Mutating a nanobody against an archaeal NAC domain

The starting design was a 124-residue nanobody modelled against the NAC-A/B domain of the nascent polypeptide-associated complex protein from Methanosarcina acetivorans.

Starting design: QVQLVESGGGLVQPGGSLRLSCAASGFTFSSYNMAWFRQAPGKEREGVSWLLVIGGAKTYVDSVKDRFTISRHNANNTVYLQMNMLKPEDTAIYYCAALKILIDGGKISILEYWGQGTQVTVSS

Target: GMNPAKMKQMMKQMGIDVKELKDVKEVIIKTADSNIVIENANVTIMTVQGSETYQIVGDAKEVPKSLEI

Predicted starting complex, target first:
């Protein structure tokens, strides 16, 4: 496999910035029908041309909207 | 059982065009960034183009900007690299890669799959 630090350097040379969002306790994705909750998620942010993309890894749980209160 | 198979390489004259294809199987195509890398003789492998999984953003190394175009066709799990206005310095083995980058507590981890490579030679 490629050296991780070298990979990050090559990505930056191509205009891709990569960083960690630390200490994430939960991610909540609200949809029309339900919420998706991901606890203790690992979140990596990739930024390209000013646009941020969030990569989220963790166990997702779907929660009905009525419990959102 | 993950497979990335490149095709479309060959010998072409300066100013010519080639289209590389990368057929993917054995993994969730939509969950990985797809990229092309290249390695010229005597040089380290370098990134050529990335297609980000979320948002579909495309990036290119400066030396190929405005000449190369990356694209994906989800129906057949294929990524393409259209290479126009080819120059002798584009001569290299081109590799398709599927990449997922994770940073956890400051530690970078890379989930990576690579194809076998396809030779592109640009010569008079």
């Amino acid at each position: 496999g490629m050296n991780p630090a070298k990979m990050k350097q090559m990505m930056k040379q191509m205009g891709i910035d990569v960083k960690e969002l630390k200490d994430v306790k939960e991610v909540i994705i609200k949809t029309a029908d339900s919420n998706i909750v991901i606890e203790n998620a690992n979140v990596t942010i990739m930024t390209v041309q000013g646009s941020e993309t969030y990569q989220i890894v963790g166990d997702a749980k779907e929660v009905p909207k009525s419990l959102e209160i | 059982q993950v497979q990335l198979v490149e095709s479309g390489g060959g010998l072409v004259q300066p100013g010519g065009s080639l289209r590389l294809s990368c057929a993917a199987s054995g993994f969730t195509f939509s969950s990985y960034n797809m990229a092309w890398f290249r390695q010229a003789p005597g040089k380290e492998r370098e990134g050529v183009s990335w297609l980000l999984v979320i948002g579909g953003a495309k990036t290119y190394v400066d030396s190929v900007k405005d000449r190369f175009t990356i694209s994906r066709h989800n129906a057949n799990n294929t990524v393409y690299l259209q290479m126009n206005m080819l120059k002798p310095e584009d001569t290299a083995i081109y590799y398709c890669a599927a990449l997922k980058i994770l940073i956890d507590g400051g530690k970078i981890s890379i989930l990576e799959y690579w194809g076998q490579g396809t030779q592109v030679t640009v010569s008079s």

Residues are numbered sequentially along each chain, not by an antibody scheme. Nothing here was measured: the structures were predicted, and each effect came from comparing computed interfaces.

CDR3 made most of the contacts. Its Ile101 and Ile103 formed backbone hydrogen bonds to the target's strands, while Gly105 and Gly106 did the same with target Glu20. Binder Phe37, Trp50, Leu99 and Ile110 gathered around Met7 on the target's methionine-rich helix, CDR2 covered target Val48, and binder Glu112 met the target's N-terminus. Each round mutated the best design so far, called the reference, and was compared with it.

Round 1 tried I54T+L99S, which was predicted to destabilize the complex. Binder Ile54 had packed against target Thr53 and made a backbone hydrogen bond to it, while Leu99 had rested on target Met7. Smaller, polar replacements may have given up useful packing, but the variant could not be placed reliably.

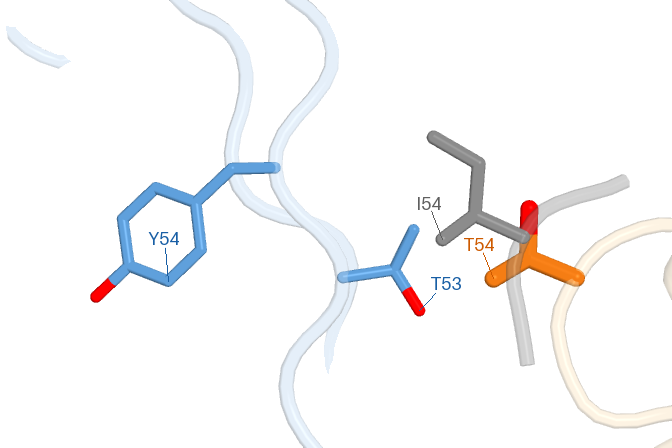
I54T near target Thr53 and Tyr54, with the old side chain gray, the new one orange and target residues blue. Each close-up shows one of several predicted models, with close polar atoms joined by dashes; the text goes by what most predictions agree on, which may be fewer bonds.

In round 2, L99F+D104N+E112L lowered predicted affinity. Asn104 removed a binder charge that had sat near the similarly charged target Glu20. Any relief may have been outweighed by a bulky ring beside target Met7, or by losing the glutamate that bonded to the backbone of target Met2. No trustworthy pose emerged to settle this.

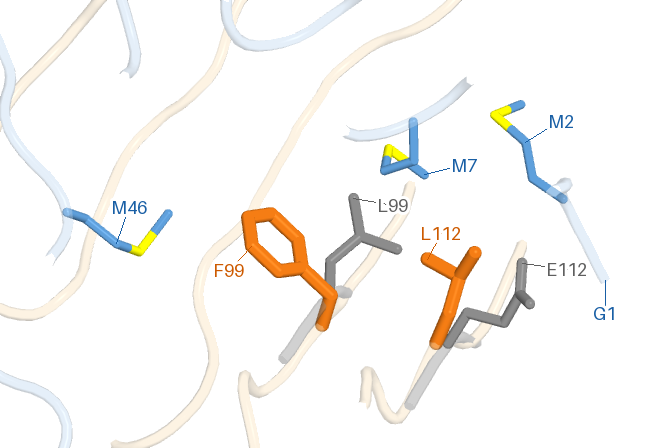
E112L and L99F, overlaid on the reference pose, with target Gly1, Met2, Met7 and Met46.

K100N+E112T, in round 3, was predicted to be tolerated, and the reference stayed. Binder Asn100 still lay against target Gln55, but Thr112 let go of the target's N-terminus and only grazed its Met7. New packing by binder Leu52 and Ile101 on target Met46 may have compensated.

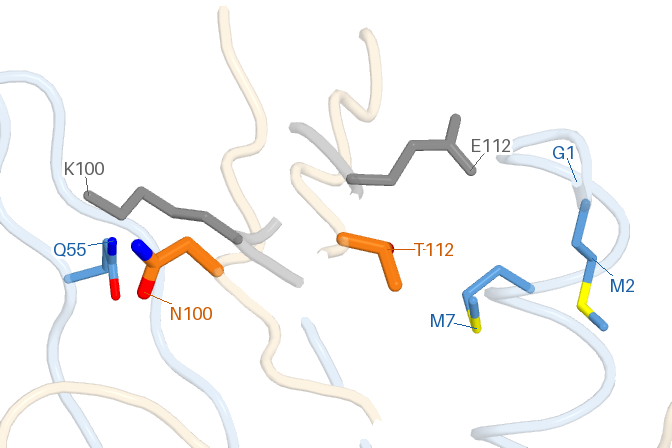
E112T and K100N with target Gly1, Met2, Met7 and Gln55.

Round 4 brought L99F+I103L+I108K, a set predicted to be damaging. Binder Ile103 had been well connected, touching target Val18, Lys19, Glu20 and Thr44, and Ile108 had leaned on target Pro4 and Lys8. A new lysine might repel that Lys8, although the model gave no dependable arrangement, and phenylalanine at 99 was again a suspect.

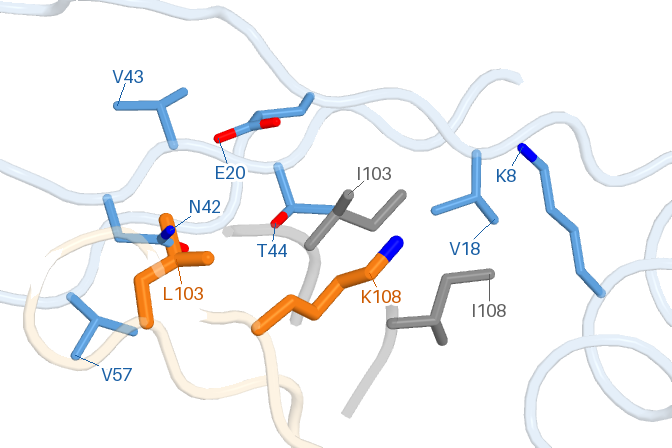
I103L and I108K, overlaid on the reference pose, near target Lys8, Val18, Glu20 and Thr44.

With L99I+G105D in round 5, predicted affinity was essentially unchanged. Binder Ile99 kept the contact with target Met7, suggesting that a same-sized aliphatic residue fitted there. Asp105 preserved the backbone bond to target Glu20 and added a salt bridge to target Lys22. Surface salt bridges often gain little against competing water, and neither mutation was kept.

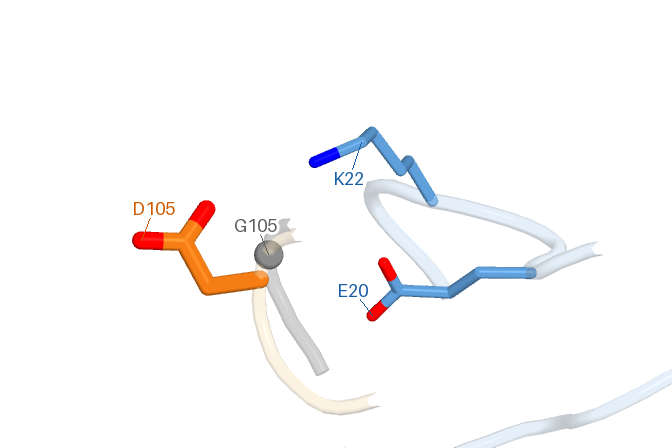
G105D beside target Glu20 and Lys22.

Round 6 paired N33L+E112N and was predicted to be neutral, leaving the reference in place. Binder Asn33 had hardly reached target Met46, whereas leucine packed against both it and target Met11. Asn112 retained the hydrogen bond to target Met2. Possibly offsetting the gains, binder Ile54 left target Thr53 and binder Ile101 shifted off target Met11.

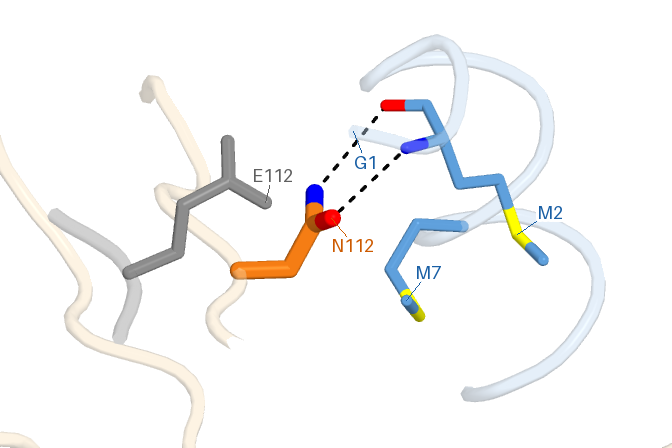
E112N with target Gly1, Met2 and Met7.

The round 7 mutations, I103L+G106Y, were predicted to be tolerated but were not adopted. The nanobody took a different pose, in which Leu103 traded isoleucine's whole network for packing on target Gln55, and Tyr106 lacked glycine's backbone bond to target Glu20. A similar outcome can therefore hide a different interface.

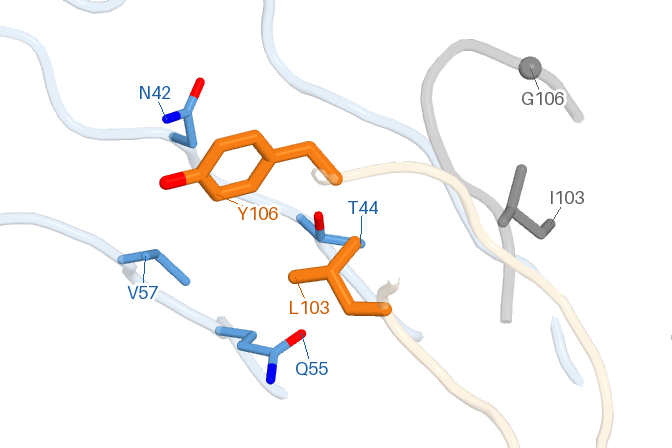
I103L and G106Y near target Asn42, Thr44, Gln55 and Val57, with the old binder overlaid on the new pose.

In round 8, I103A+G106V left predicted affinity about where it was, so the reference held. The short Ala103 retained only packing on target Glu20, while Val106 made a backbone bond to target Lys22. Binder Ile101 and Ile108 picked up target Val18, perhaps covering for the missing side chain.

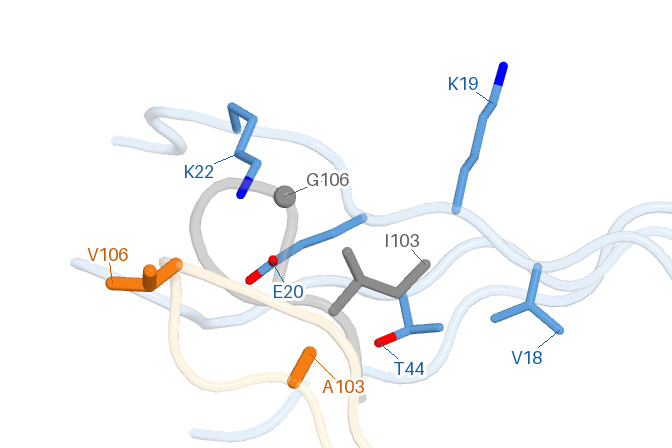
I103A and G106V with target Val18, Lys19, Glu20, Lys22 and Thr44.

Round 9 tried N33L+I101L, which was predicted to stabilize the complex and became the reference. Binder Leu33 packed on target Met46. Leu101 kept the backbone bond to target Gln55 and the contact with target Met11, and also reached target Lys8 and Val18. Leucine branches farther from the backbone than isoleucine, which may have helped it span helix and strand. The gain came even though binder Ile54 lost its hold on target Thr53.

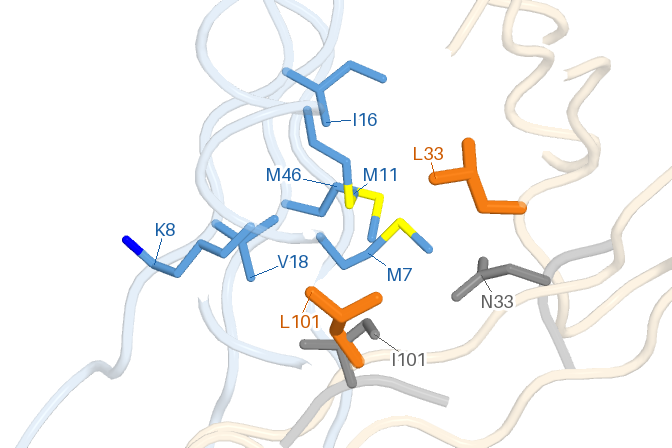
I101L and N33L among target Lys8, Met11, Val18 and Met46.

Round 10 introduced L33I+L102V, and predicted affinity fell. Binder Leu33 had sat against target Met46, while Leu102 only skimmed target Asn42, Thr44, Gln55 and Val57. Both replacements branch next to the backbone and might fit less well, but their contacts were too uncertain to read.

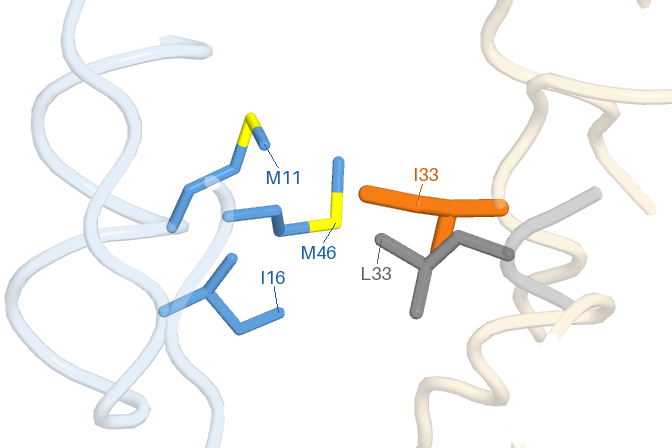
L33I near target Met11, Ile16 and Met46.

L99M+I103F, in round 11, was predicted to be damaging. Binder Leu99 had touched target Met7, and Ile103 had nestled among target Lys8, Val18, Lys19 and Glu20. An aromatic ring may have been too large for that space, though without a credible pose the flexible methionine could not be cleared either.

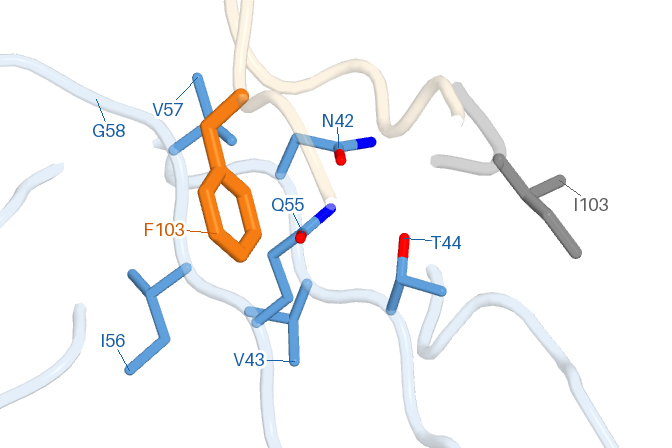
I103F, overlaid on the reference pose, near target Asn42, Thr44, Gln55 and Val57.

For A57M+I108V in round 12, predicted affinity was lower. Binder Ala57 had fitted against target Val48, and Ile108 had covered target Pro4, Ala5 and Lys8. One side chain grew and the other shrank, but the variant found no convincing position, and the old contacts did not explain the loss.

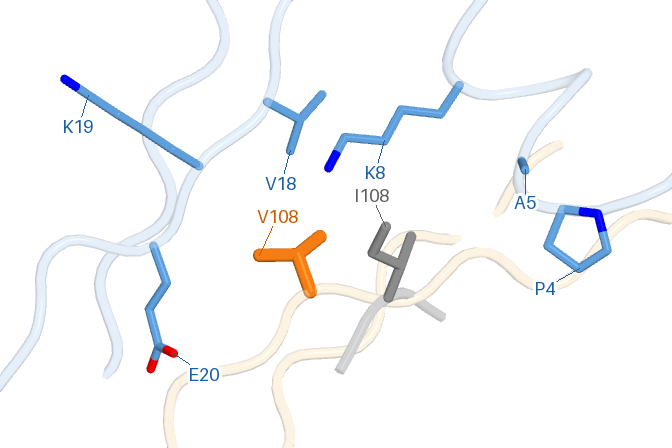
I108V with target Pro4, Ala5, Lys8 and Val18.

Round 13 combined L33N+E112A and was predicted to destabilize the complex. It put a polar residue back beside target Met46 and removed the binder side chain that bonded to target Met2. Either could have mattered, and the new arrangement was left unresolved.

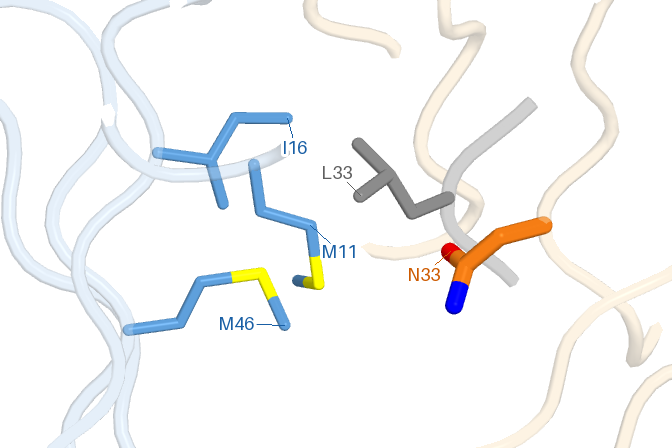
L33N near target Met11, Ile16 and Met46.

In round 14, I108T+I110M was predicted to be advantageous, and both mutations were carried forward. Binder Thr108 kept target Pro4 but released Ala5 and Lys8 on the same helix. Met110 held target Pro4 and Met7 and extended to target Met2. A longer, flexible side chain plausibly suited this methionine cluster, although neither mutation was tested alone.

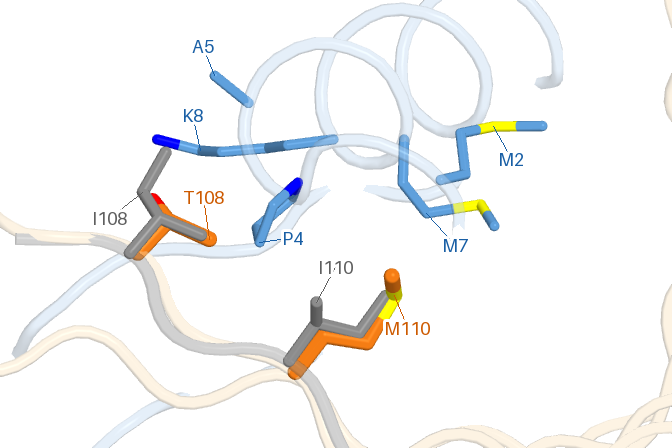
I110M and I108T with target Met2, Pro4, Ala5, Met7 and Lys8.

Round 15 brought L33R+L102E+E112L, and predicted affinity dropped sharply. Arginine put a charge where binder Leu33 had met the nonpolar target Met46, glutamate added another near target Val57, and leucine could not supply Glu112's side-chain hydrogen bond. All were plausible costs, but no reliable pose was available to separate them.

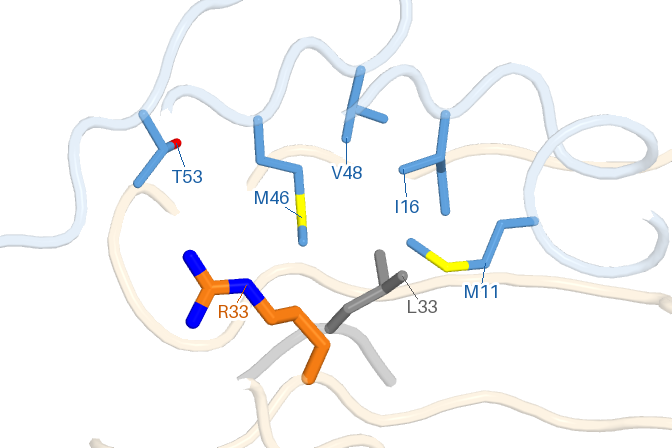
L33R among target Met11, Ile16, Met46, Val48 and Thr53.

L102E+I103L, in round 16, was predicted to be severely damaging. Binder Glu102 found no steady partner, and Leu103 packed on target Asn42 and Val57 without the former backbone bonds to target Asn42 and Thr44. Binder Leu101 also slipped off target Lys8 and Met11. The center of CDR3 seemed to have been dislodged, which new contacts between binder Thr59 and target Gln49 did not offset.

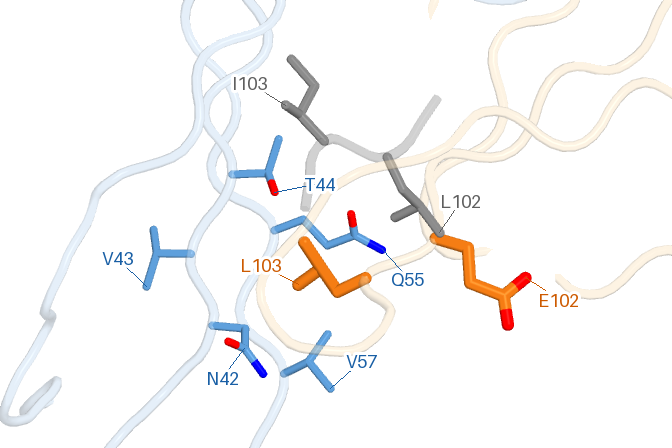
I103L and L102E near target Asn42, Thr44, Gln55 and Val57, with the old binder overlaid on the new pose.

Round 17 tried A57V+D104T+G105Q, which was predicted to be tolerated and did not replace the reference. Binder Val57 touched target Gln49 as well as Val48, and Gln105 kept the backbone bond to target Glu20. Thr104 removed the like charge near that glutamate but lost a hydrogen bond to target Asn42, possibly an even trade.

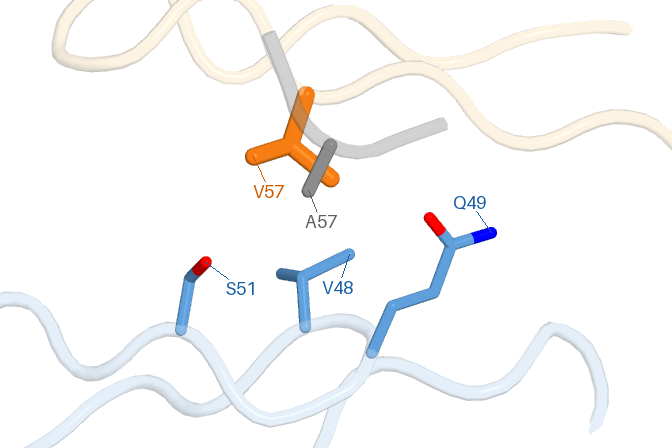
A57V beside target Val48, Gln49 and Ser51.

With K58A+L102R+D104A in round 18, predicted affinity was higher, making this the new reference. Where binder Leu102 had only brushed the strands, arginine hydrogen-bonded to target Asn42 and packed on target Val57. Ala104 gave up its predecessor's bond to that asparagine but shed the negative charge near target Glu20. Together they may have kept the bond without the repulsion. Binder position 58 remained at the fringe of target Val48 and Gln49.

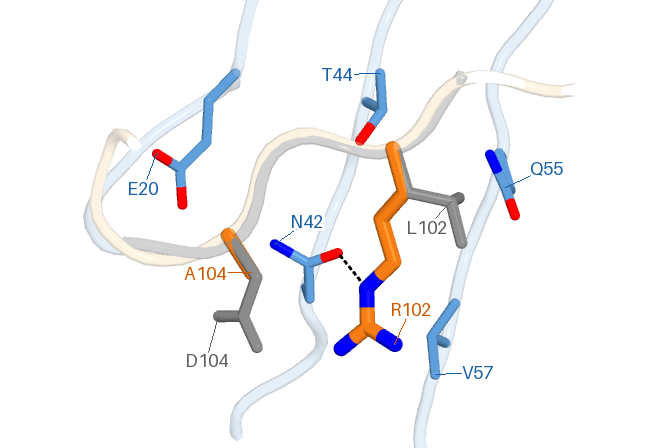
L102R and D104A with target Glu20, Asn42, Thr44, Gln55 and Val57.

Round 19 combined L101I+T108V+E112D and was predicted to destabilize the complex greatly. Binder Leu101 had bridged target Lys8, Met11 and Val18, Thr108 had touched target Pro4, and Glu112 had reached target Met2. Altered branching and a shorter acid may have spoiled those fits, but the pose was too doubtful to explain so large a loss from such conservative mutations.

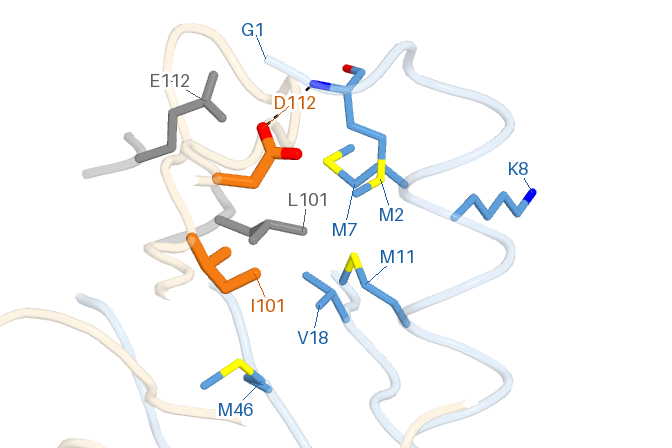
L101I and E112D with target Gly1, Met2, Lys8, Met11 and Val18.

The best design was the one from round 18, carrying N33L+K58A+I101L+L102R+D104A+I108T+I110M. Its predicted affinity was far higher than that of the starting design, and its interface was modelled with moderate confidence.

Final design: QVQLVESGGGLVQPGGSLRLSCAASGFTFSSYLMAWFRQAPGKEREGVSWLLVIGGAATYVDSVKDRFTISRHNANNTVYLQMNMLKPEDTAIYYCAALKLRIAGGKTSMLEYWGQGTQVTVSS

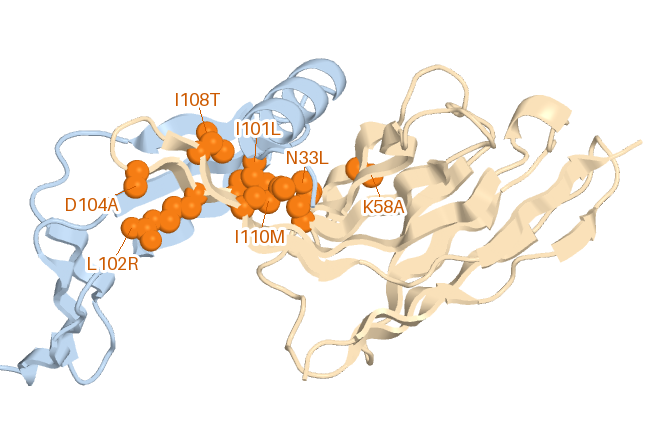
The whole final complex, with the target pale blue, the binder pale orange and side chains that differ from the start as orange spheres.

Against this target, the predictions favored nonpolar side chains of a particular shape over the methionine-rich surface. Binder Leu33 lay on target Met11 and Met46, Leu99 on target Met7, Leu101 between helix and strand, and Met110 near the target's N-terminus, supported by binder Phe37 and Trp50. Along the strands they favored binder Ile103, backbone hydrogen bonds to target Glu20, Asn42, Thr44 and Gln55, and arginine at binder position 102 paired with a small, neutral residue at 104. Small residues at binder position 57 suited target Val48, threonine served at 108 alongside Met110, and 112 accepted the polar glutamate, asparagine or threonine.

The clearest thing to avoid in the binder was glutamate at 102, present in two large predicted losses. Designs also fared worse with serine, phenylalanine or methionine at 99, phenylalanine at 103, lysine or valine at 108, leucine, alanine or aspartate at 112, or a replacement for Leu33 or Leu101. Because these mutations always arrived with others, they are warnings drawn from combinations, and the individual cost of each remains unknown.